Nanobody variants against the UBX domain of human UBX domain-containing protein 2A

The site on the UBX domain of human UBX domain-containing protein 2A posed a mixed chemical problem. A binder had to cover a tryptophan and several aliphatic side chains while accommodating exposed backbone groups and a charged arginine nearby.

Target sequence: NLEPITNIQIWLANGKRIVQKFNITHRVSHIKDFIEKYQGSQRSPPFSLATALPVLRLLDETLTLEEADLQNAVIIQR

Starting nanobody: EVQLVESGGGLVQPGRSLTLSCAASGFTVSGNLMGWYRQAPGKQRELVAAIRGGNTIYADSVKGRFTISRDNAKNSIYLQMNSLRPEDTALYYCAALRVYESDEVYWGQGTQVTVSS

Predicted starting complex, target first:
């Protein structure tokens, strides 16, 4: 499969939830970039990303989604 | 000082219900990621349910049987556990990951749930 796509559910810091498709060979930082664009150029604090499943952990933004085991994951903006 | 105090565990028969409570102090539960995790002997700690704002998620093994809820006035979260099975036997932990704070995950002491005949 040339484009391994997964759905990612993102729980934004403002309480809103979105679902977006990402390529699992792209890095977690790409999700962060997407969130920044989605929320616009705001003067807000820096944020990090975490997941609750299967255990609670902060995400290493340099890993690909595949390396971080994020297929069909719920990702939380903090 | 951030503290999470769980209560409500016990020994129950299969098919029965329990409600776990987690009282938080040192921060407000609203707006933050709160969750219930469990650890059975010899296994890794795993998510049971998590809540933030109006969003919830459940482990597949508990969907339809367990319900997480939040009471902002009491600064607490709860886990309603229905149709309990022996496989649900574990030490249940309340956890918090605060928005816009350090990378620390806060854990309670745990409350034991044992499901046995």
């Amino acid at each position: 499969n040339l484009e391994p796509i997964t759905n990612i559910q993102i729980w934004l810091a403002n309480g809103k939830r979105i679902v977006q498709k990402f390529n699992i060979t792209h890095r977690v930082s790409h999700i962060k970039d997407f969130i920044e664009k989605y929320q616009g150029s705001q003067r807000s604090p820096p944020f990090s990303l975490a997941t609750a499943l299967p255990v609670l952990r902060l995400l290493d933004e340099t890993l690909t989604l595949e390396e971080a085991d994020l297929q069909n994951a719920v990702i939380i903006q903090r | 000082e951030v503290q999470l105090v769980e209560s409500g565990g016990g020994l129950v028969q299969p098919g029965r219900s329990l409600t776990l409570s987690c009282a938080a102090s040192g921060f407000t539960v609203s707006g933050n990621l709160m969750g219930w995790y469990r650890q059975a002997p010899g296994k890794q700690r795993e998510l049971v349910a998590a809540i933030r704002g109006g969003n919830t998620i459940y482990a597949d093994s508990v969907k339809g049987r367990f319900t997480i809820s939040r009471d902002n006035a009491k600064n607490s979260i709860y886990l309603q556990m229905n149709s309990l099975r022996p496989e649900d036997t574990a030490l249940y932990y309340c956890a918090a990951l605060r928005v816009y704070e350090s990378d620390e995950v806060y854990w309670g002491q745990g409350t034991q749930v044992t499901v046995s005949s």

All structures and binding outcomes here were predicted, not measured. Residues were numbered sequentially along each chain, without an antibody numbering scheme.

In the starting model, the binder's CDR2 lay against the strand surface around target Trp11, its framework met the target loop from Ala52 to Leu56, and its CDR3 reached target Arg78. Each step mutated the baseline, meaning the best binder up to that point.

Step 1. Arg52 to Leu in CDR2 was paired with Ser102 to Glu in CDR3. Arg52 had packed against target Trp11, Ala13 and Ile76 and hydrogen-bonded to the backbone of Trp11 and Gln77; the Ser102 backbone had bonded to target Arg78. As modelled, the variant plausibly bound about as well as the baseline, which stayed. No reliable pose emerged to explain the tie.

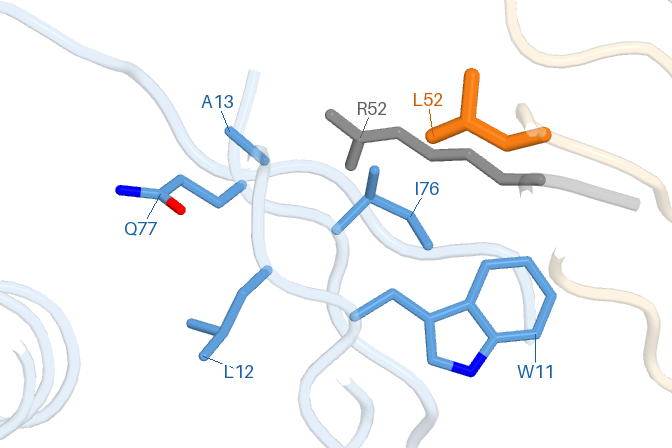
Arg52 to Leu, with the old side chain gray, the new one orange, and target Trp11, Ala13, Ile76 and Gln77 blue. Here and below, any dashes link polar atoms that lie close in one sampled model; the text counts only contacts that most of the models share.

Step 2. Arg98 to Leu changed a CDR3 residue whose backbone hydrogen-bonded to target Arg78. This binder was expected to bind more avidly than the baseline and replaced it. The backbone bond persisted, so the benefit may have come from removing a positive charge near the target's arginine.

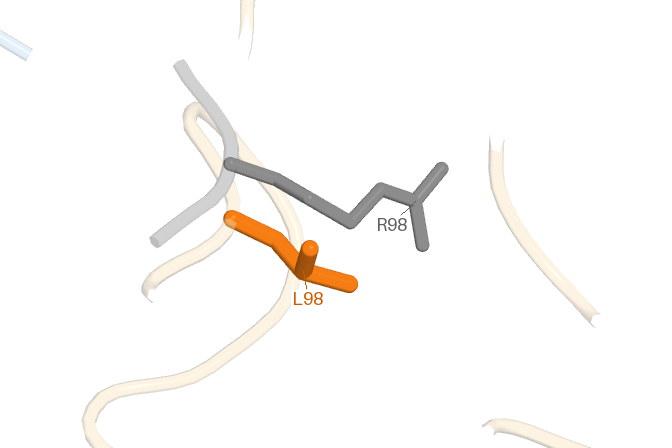
Arg98 to Leu, with no target residue close enough to draw.

Step 3. Arg52 to Phe replaced a side chain that lay against target Trp11 and bonded to the Gln77 backbone. Relative to the baseline, it probably disfavored predicted complex formation and was dropped. Phe52 touched target Trp11, Ala13 and Ile76, but its ring could not donate a hydrogen bond, a possible cost. Binder Asn55 also lost its bond to target Gly15, and binder Leu97 its contact with target Leu56.

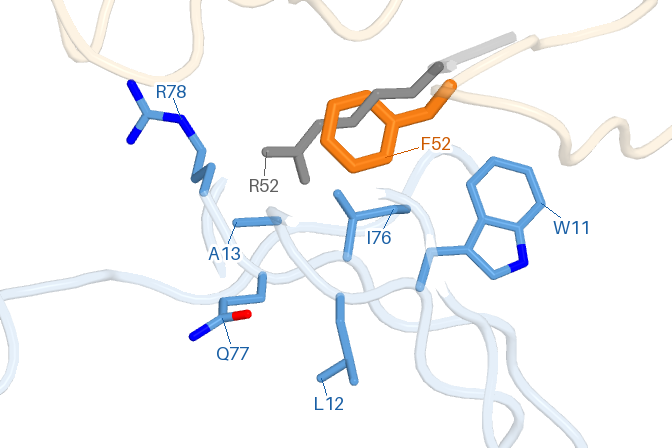
Arg52 to Phe beside target Trp11, Ala13, Ile76 and Gln77.

Step 4. Ser102 to Asp altered a residue bonded through its backbone to target Arg78. The mutation appeared neutral in the prediction and was not kept. Asp102 made the same bond, which suggested that the main chain mattered more here than the side chain.

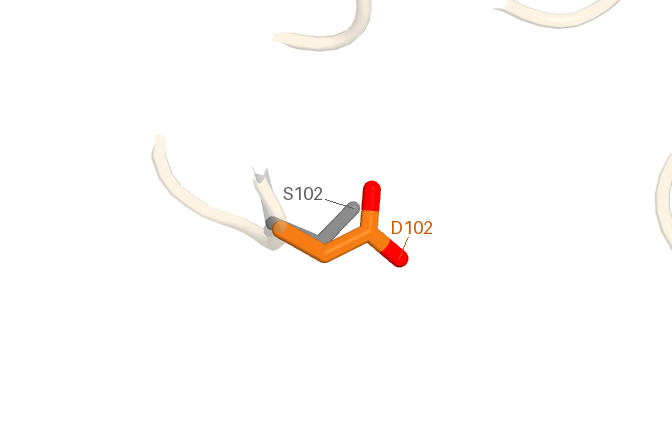
Ser102 to Asp, with no target residue within drawing range.

Step 5. Arg52 to Asn shortened the side chain that reached target Trp11 and the Gln77 backbone. Following this mutation, predicted binding was greatly reduced, and the baseline stood. The complex could not be modelled confidently; asparagine, although polar, may have lacked the necessary reach.

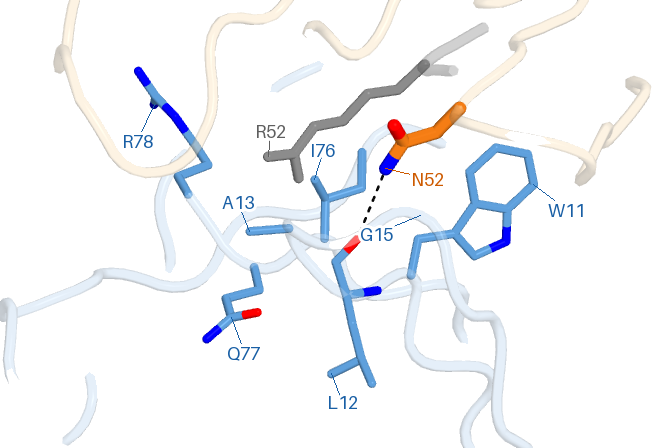
Arg52 to Asn near target Trp11, Gly15, Ile76 and Gln77.

Step 6. Leu33 to Ile in CDR1 came with Val99 to Ile in CDR3. Leu33 had rested against target Leu56 and Ile76, while Val99 grazed target Arg78. The prediction placed the pair far above the baseline, and both were carried forward. Each kept the same partners, leaving the gain unexplained. A beta-branched residue at 33 might have fitted the aliphatic patch better, but neither mutation was tested alone.

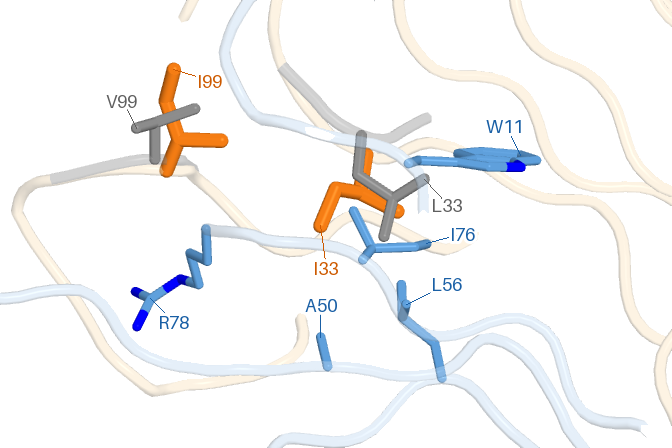
Leu33 to Ile and Val99 to Ile, with target Trp11, Leu56, Ile76 and Arg78.

Step 7. Asn55 to Lys in CDR2 accompanied Ala95 to Lys in CDR3. Asn55 had contacted target Trp11 and bonded to the Gly15 backbone; Ala95 had only brushed target Leu56. With both in place, the modelled binder plausibly bound far worse and was set aside. Its pose was uncertain, though long cationic side chains could have been hard to accommodate beside those nonpolar residues.

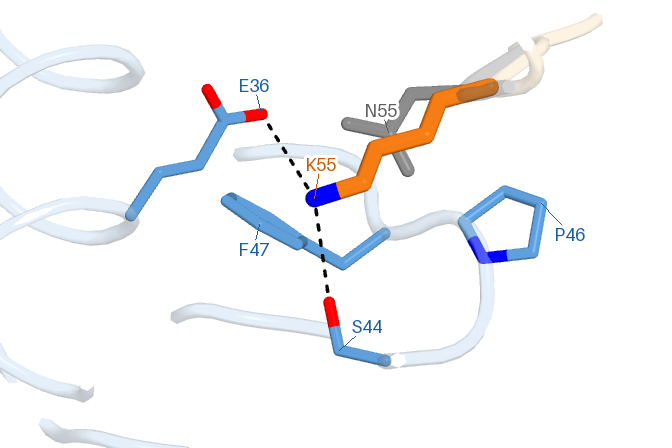
Asn55 to Lys, with the old binder overlaid on the new pose near target Glu36, Ser44, Pro46 and Phe47.

Step 8. Arg52 to Met was combined with Asp103 to Glu in CDR3. Arg52 had lain on target Trp11 and bonded to the backbone of Trp11, Leu12 and Gln77; Asp103 had touched target Leu58 and formed a salt bridge with Arg78. The variant was expected to bind far less avidly and was discarded. No dependable pose was obtained. Either methionine's lack of donors or glutamate's extra length could have been responsible.

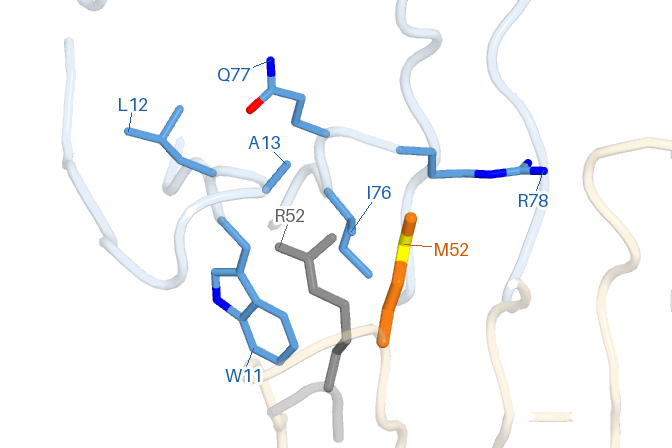
Arg52 to Met beside target Trp11, Leu12, Ile76 and Gln77.

Step 9. Ile33 to Leu was joined by Arg52 to Phe. Ile33 had contacted target Leu56 and Ile76, and Arg52 had held its three backbone bonds beside target Trp11. The pair seemed to strongly disfavor computed complex formation and was not adopted. Leu33 now met target Trp11 and Ile76, and Phe52 met Trp11 and Ala13. Binder Ala50 gained contact with target Trp11, and binder Trp107 with target Leu56. However, framework Tyr37 and Arg45 left target Val55, and Tyr37 lost its bond to the Leu56 backbone, suggesting a shifted interface whose new packing did not repay the losses.

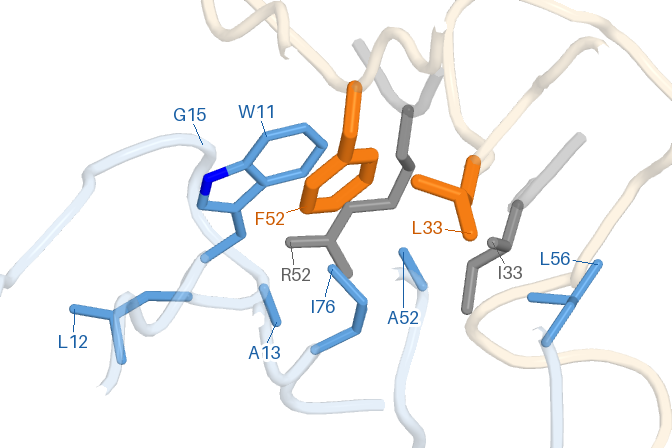
Arg52 to Phe and Ile33 to Leu, with target Trp11, Ala13, Leu56 and Ile76.

Step 10. Arg52 to Trp was tried with Leu97 to Glu in CDR3. Arg52 had engaged target Trp11 and the nearby backbone, while Leu97 had packed among target Leu56, Leu58 and Arg78. The mutations appeared to compromise predicted binding severely, and neither was kept. Without a trustworthy pose, both the bulky ring and a charge among leucines remained possible causes.

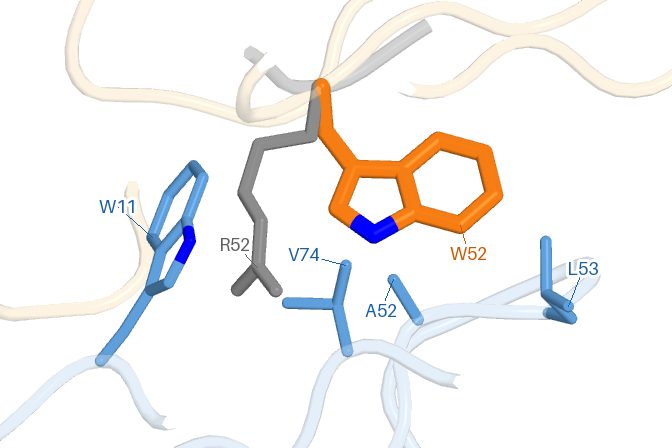
Arg52 to Trp, with the old binder overlaid on the new pose near target Trp11, Ala52, Leu53 and Val74.

Step 11. Arg52 to Val and Ser102 to Asp changed the residues bonded, respectively, to the target backbone around Trp11 and to target Arg78. Afterward, computed binding was sharply reduced, so the baseline remained. The pose was unresolved. Because Asp102 alone had been neutral on an earlier baseline, the short, nonpolar Val52 was the likelier cause.

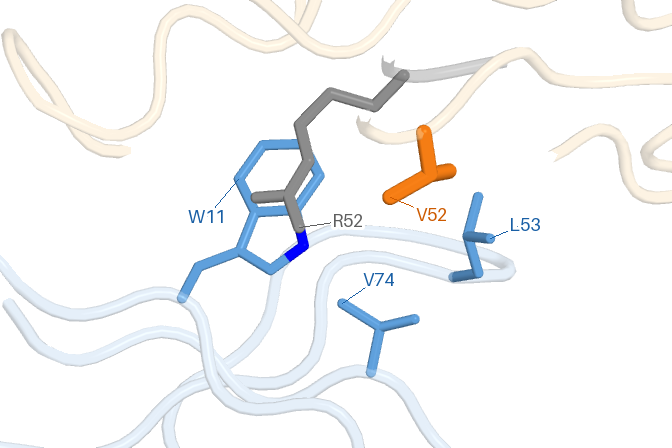
Arg52 to Val, with the old binder overlaid on the new pose near target Trp11, Leu53 and Val74.

Step 12. Glu101 to Gly removed a CDR3 side chain with no consistent target contact. The prediction put it slightly above the baseline, and it was retained. Gly101 skimmed target Arg78, while framework Leu47 lost contact with target Ala52. These contacts did not explain the gain, although glycine may have eased the loop's conformation.

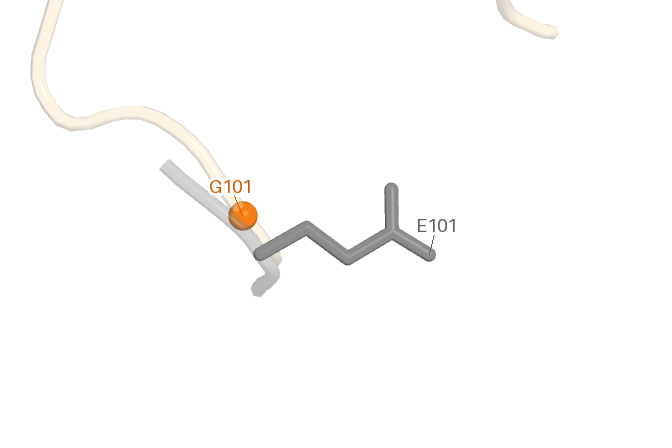
Glu101 to Gly, with no target residue near enough to show.

Step 13. Gly54 to Thr in CDR2 came with Ile99 to Val. Gly54 had lacked a steady partner, and Ile99 had leaned on target Arg78. In the model, this binder plausibly bound slightly better, and it became the baseline. Thr54 lightly touched target Gly15, and Val99 only grazed Arg78, so neither clearly accounted for the improvement.

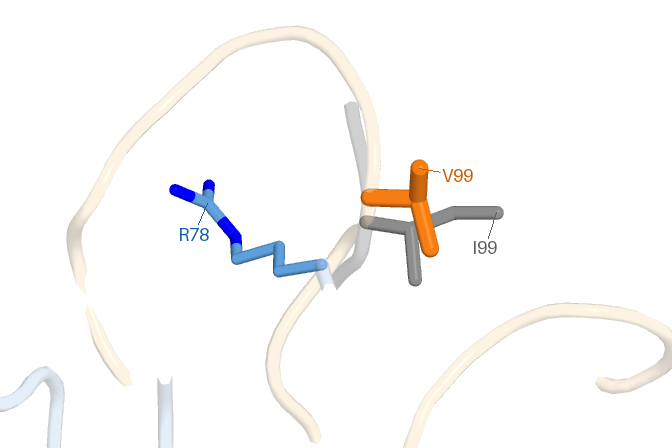
Ile99 to Val beside target Arg78.

Step 14. Asn55 to Ala was paired with Leu98 to Asp. Asn55 had touched target Trp11 and bonded to Gly15; the Leu98 backbone had bonded to target Arg78. The binder was predicted to bind much less avidly and was dropped. It had no reliable pose. Alanine could not supply the side-chain hydrogen bond, and position 98 may have disfavored either charge, but the effects were not separated.

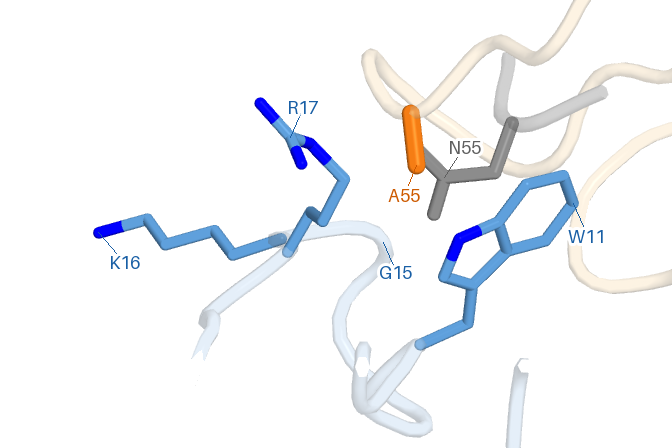
Asn55 to Ala near target Trp11, Gly15, Lys16 and Arg17.

Step 15. Arg52 to Phe was applied to the updated baseline, where arginine still met target Trp11 and the Gln77 backbone. It seemed to disfavor modelled complex formation and was not retained. Phe52 packed against target Trp11 and Ile76, while binder Ile33 lost target Leu56 and binder Asn55 again lost its Gly15 bond. Aromatic packing apparently did not compensate for the missing hydrogen bonds.

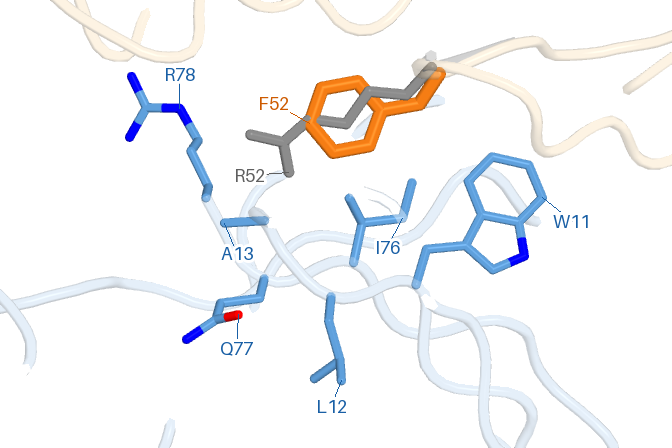
Arg52 to Phe with target Trp11, Ala13, Ile76 and Gln77.

Step 16. Leu97 to Asp changed the residue nestled among target Leu56, Leu58 and Arg78. It appeared to weaken predicted binding greatly, and the baseline held. No pose was secure, but the result agreed with step 10: an acid probably could not replace nonpolar packing here, even beside an arginine.

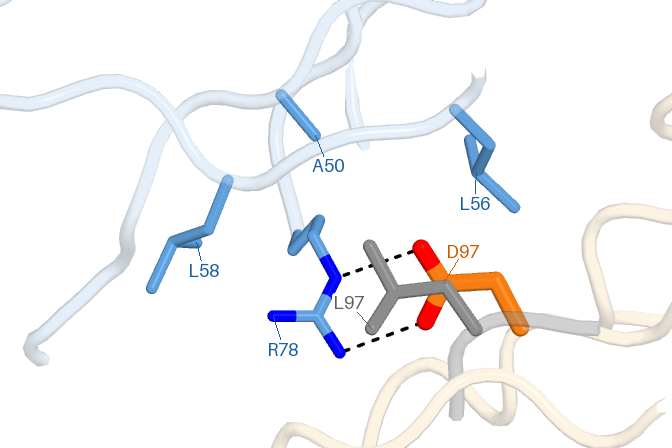
Leu97 to Asp among target Ala50, Leu56, Leu58 and Arg78.

Step 17. Ile57 to Leu in CDR2 accompanied Val99 to Ile. Ile57 had contacted target Trp11 and Val74, and Val99 had brushed target Arg78. Following these mutations, predicted binding was essentially unaltered, and neither was adopted. Leu57 kept the same partners, Ile99 packed more fully against Arg78, and framework Arg45 lost target Val55. Both positions seemed to tolerate similar aliphatic residues.

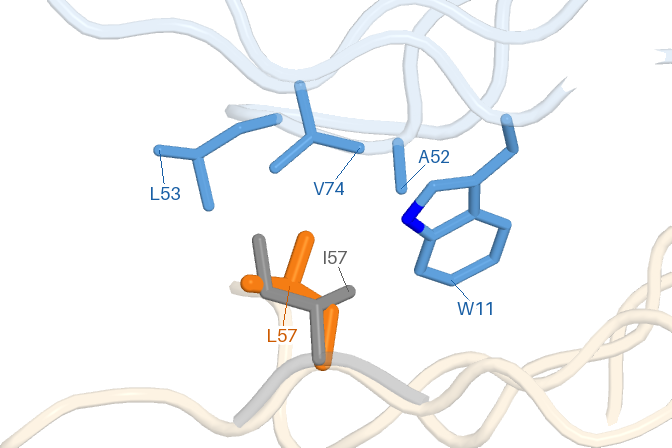
Ile57 to Leu beside target Trp11, Ala52, Leu53 and Val74.

The best design overall came from step 13 and was predicted to bind far better than the start. It carried Leu33 to Ile, Gly54 to Thr, Arg98 to Leu and Glu101 to Gly, and its interface was modelled with confidence.

Final nanobody: EVQLVESGGGLVQPGRSLTLSCAASGFTVSGNIMGWYRQAPGKQRELVAAIRGTNTIYADSVKGRFTISRDNAKNSIYLQMNSLRPEDTALYYCAALLVYGSDEVYWGQGTQVTVSS

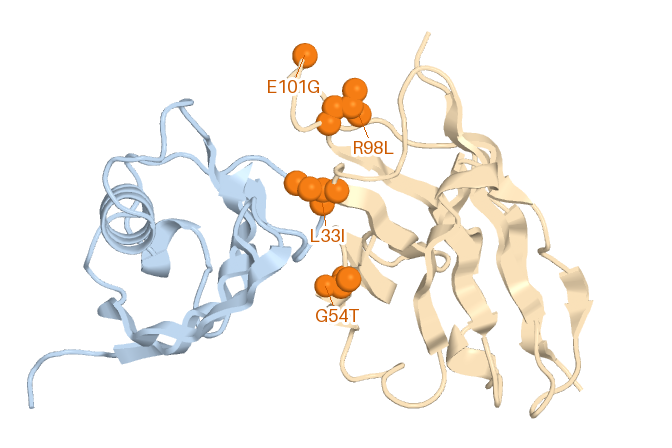
The final complex, with the target pale blue, the binder pale orange and side chains that differ from the start as orange spheres.

The predictions favored a binder that combined aliphatic packing with hydrogen bonds to the target backbone. Around target Trp11, this meant Arg52 bonded to target Gln77, Asn55 bonded to target Gly15, and Ile or Leu at 57. Binder Ile33, Leu97 and Val105 covered target Leu56, while framework Tyr37, Arg45 and Leu47, which were never varied, held the surrounding loop. Target Arg78 was met by an Asp103 salt bridge and the binder backbone at 98 and 102, with Leu preferred over Arg at 98 and Gly slightly preferred over Glu at 101.

The predictions argued most clearly against an acid at binder position 97 and against replacing Arg52, where every substitution fared worse or probably worse except for Leu, paired with Glu102 on the starting design. Replacing Asn55, lengthening Asp103, and introducing Lys95 or Asp98 also looked unfavorable, though each was seen only alongside another mutation.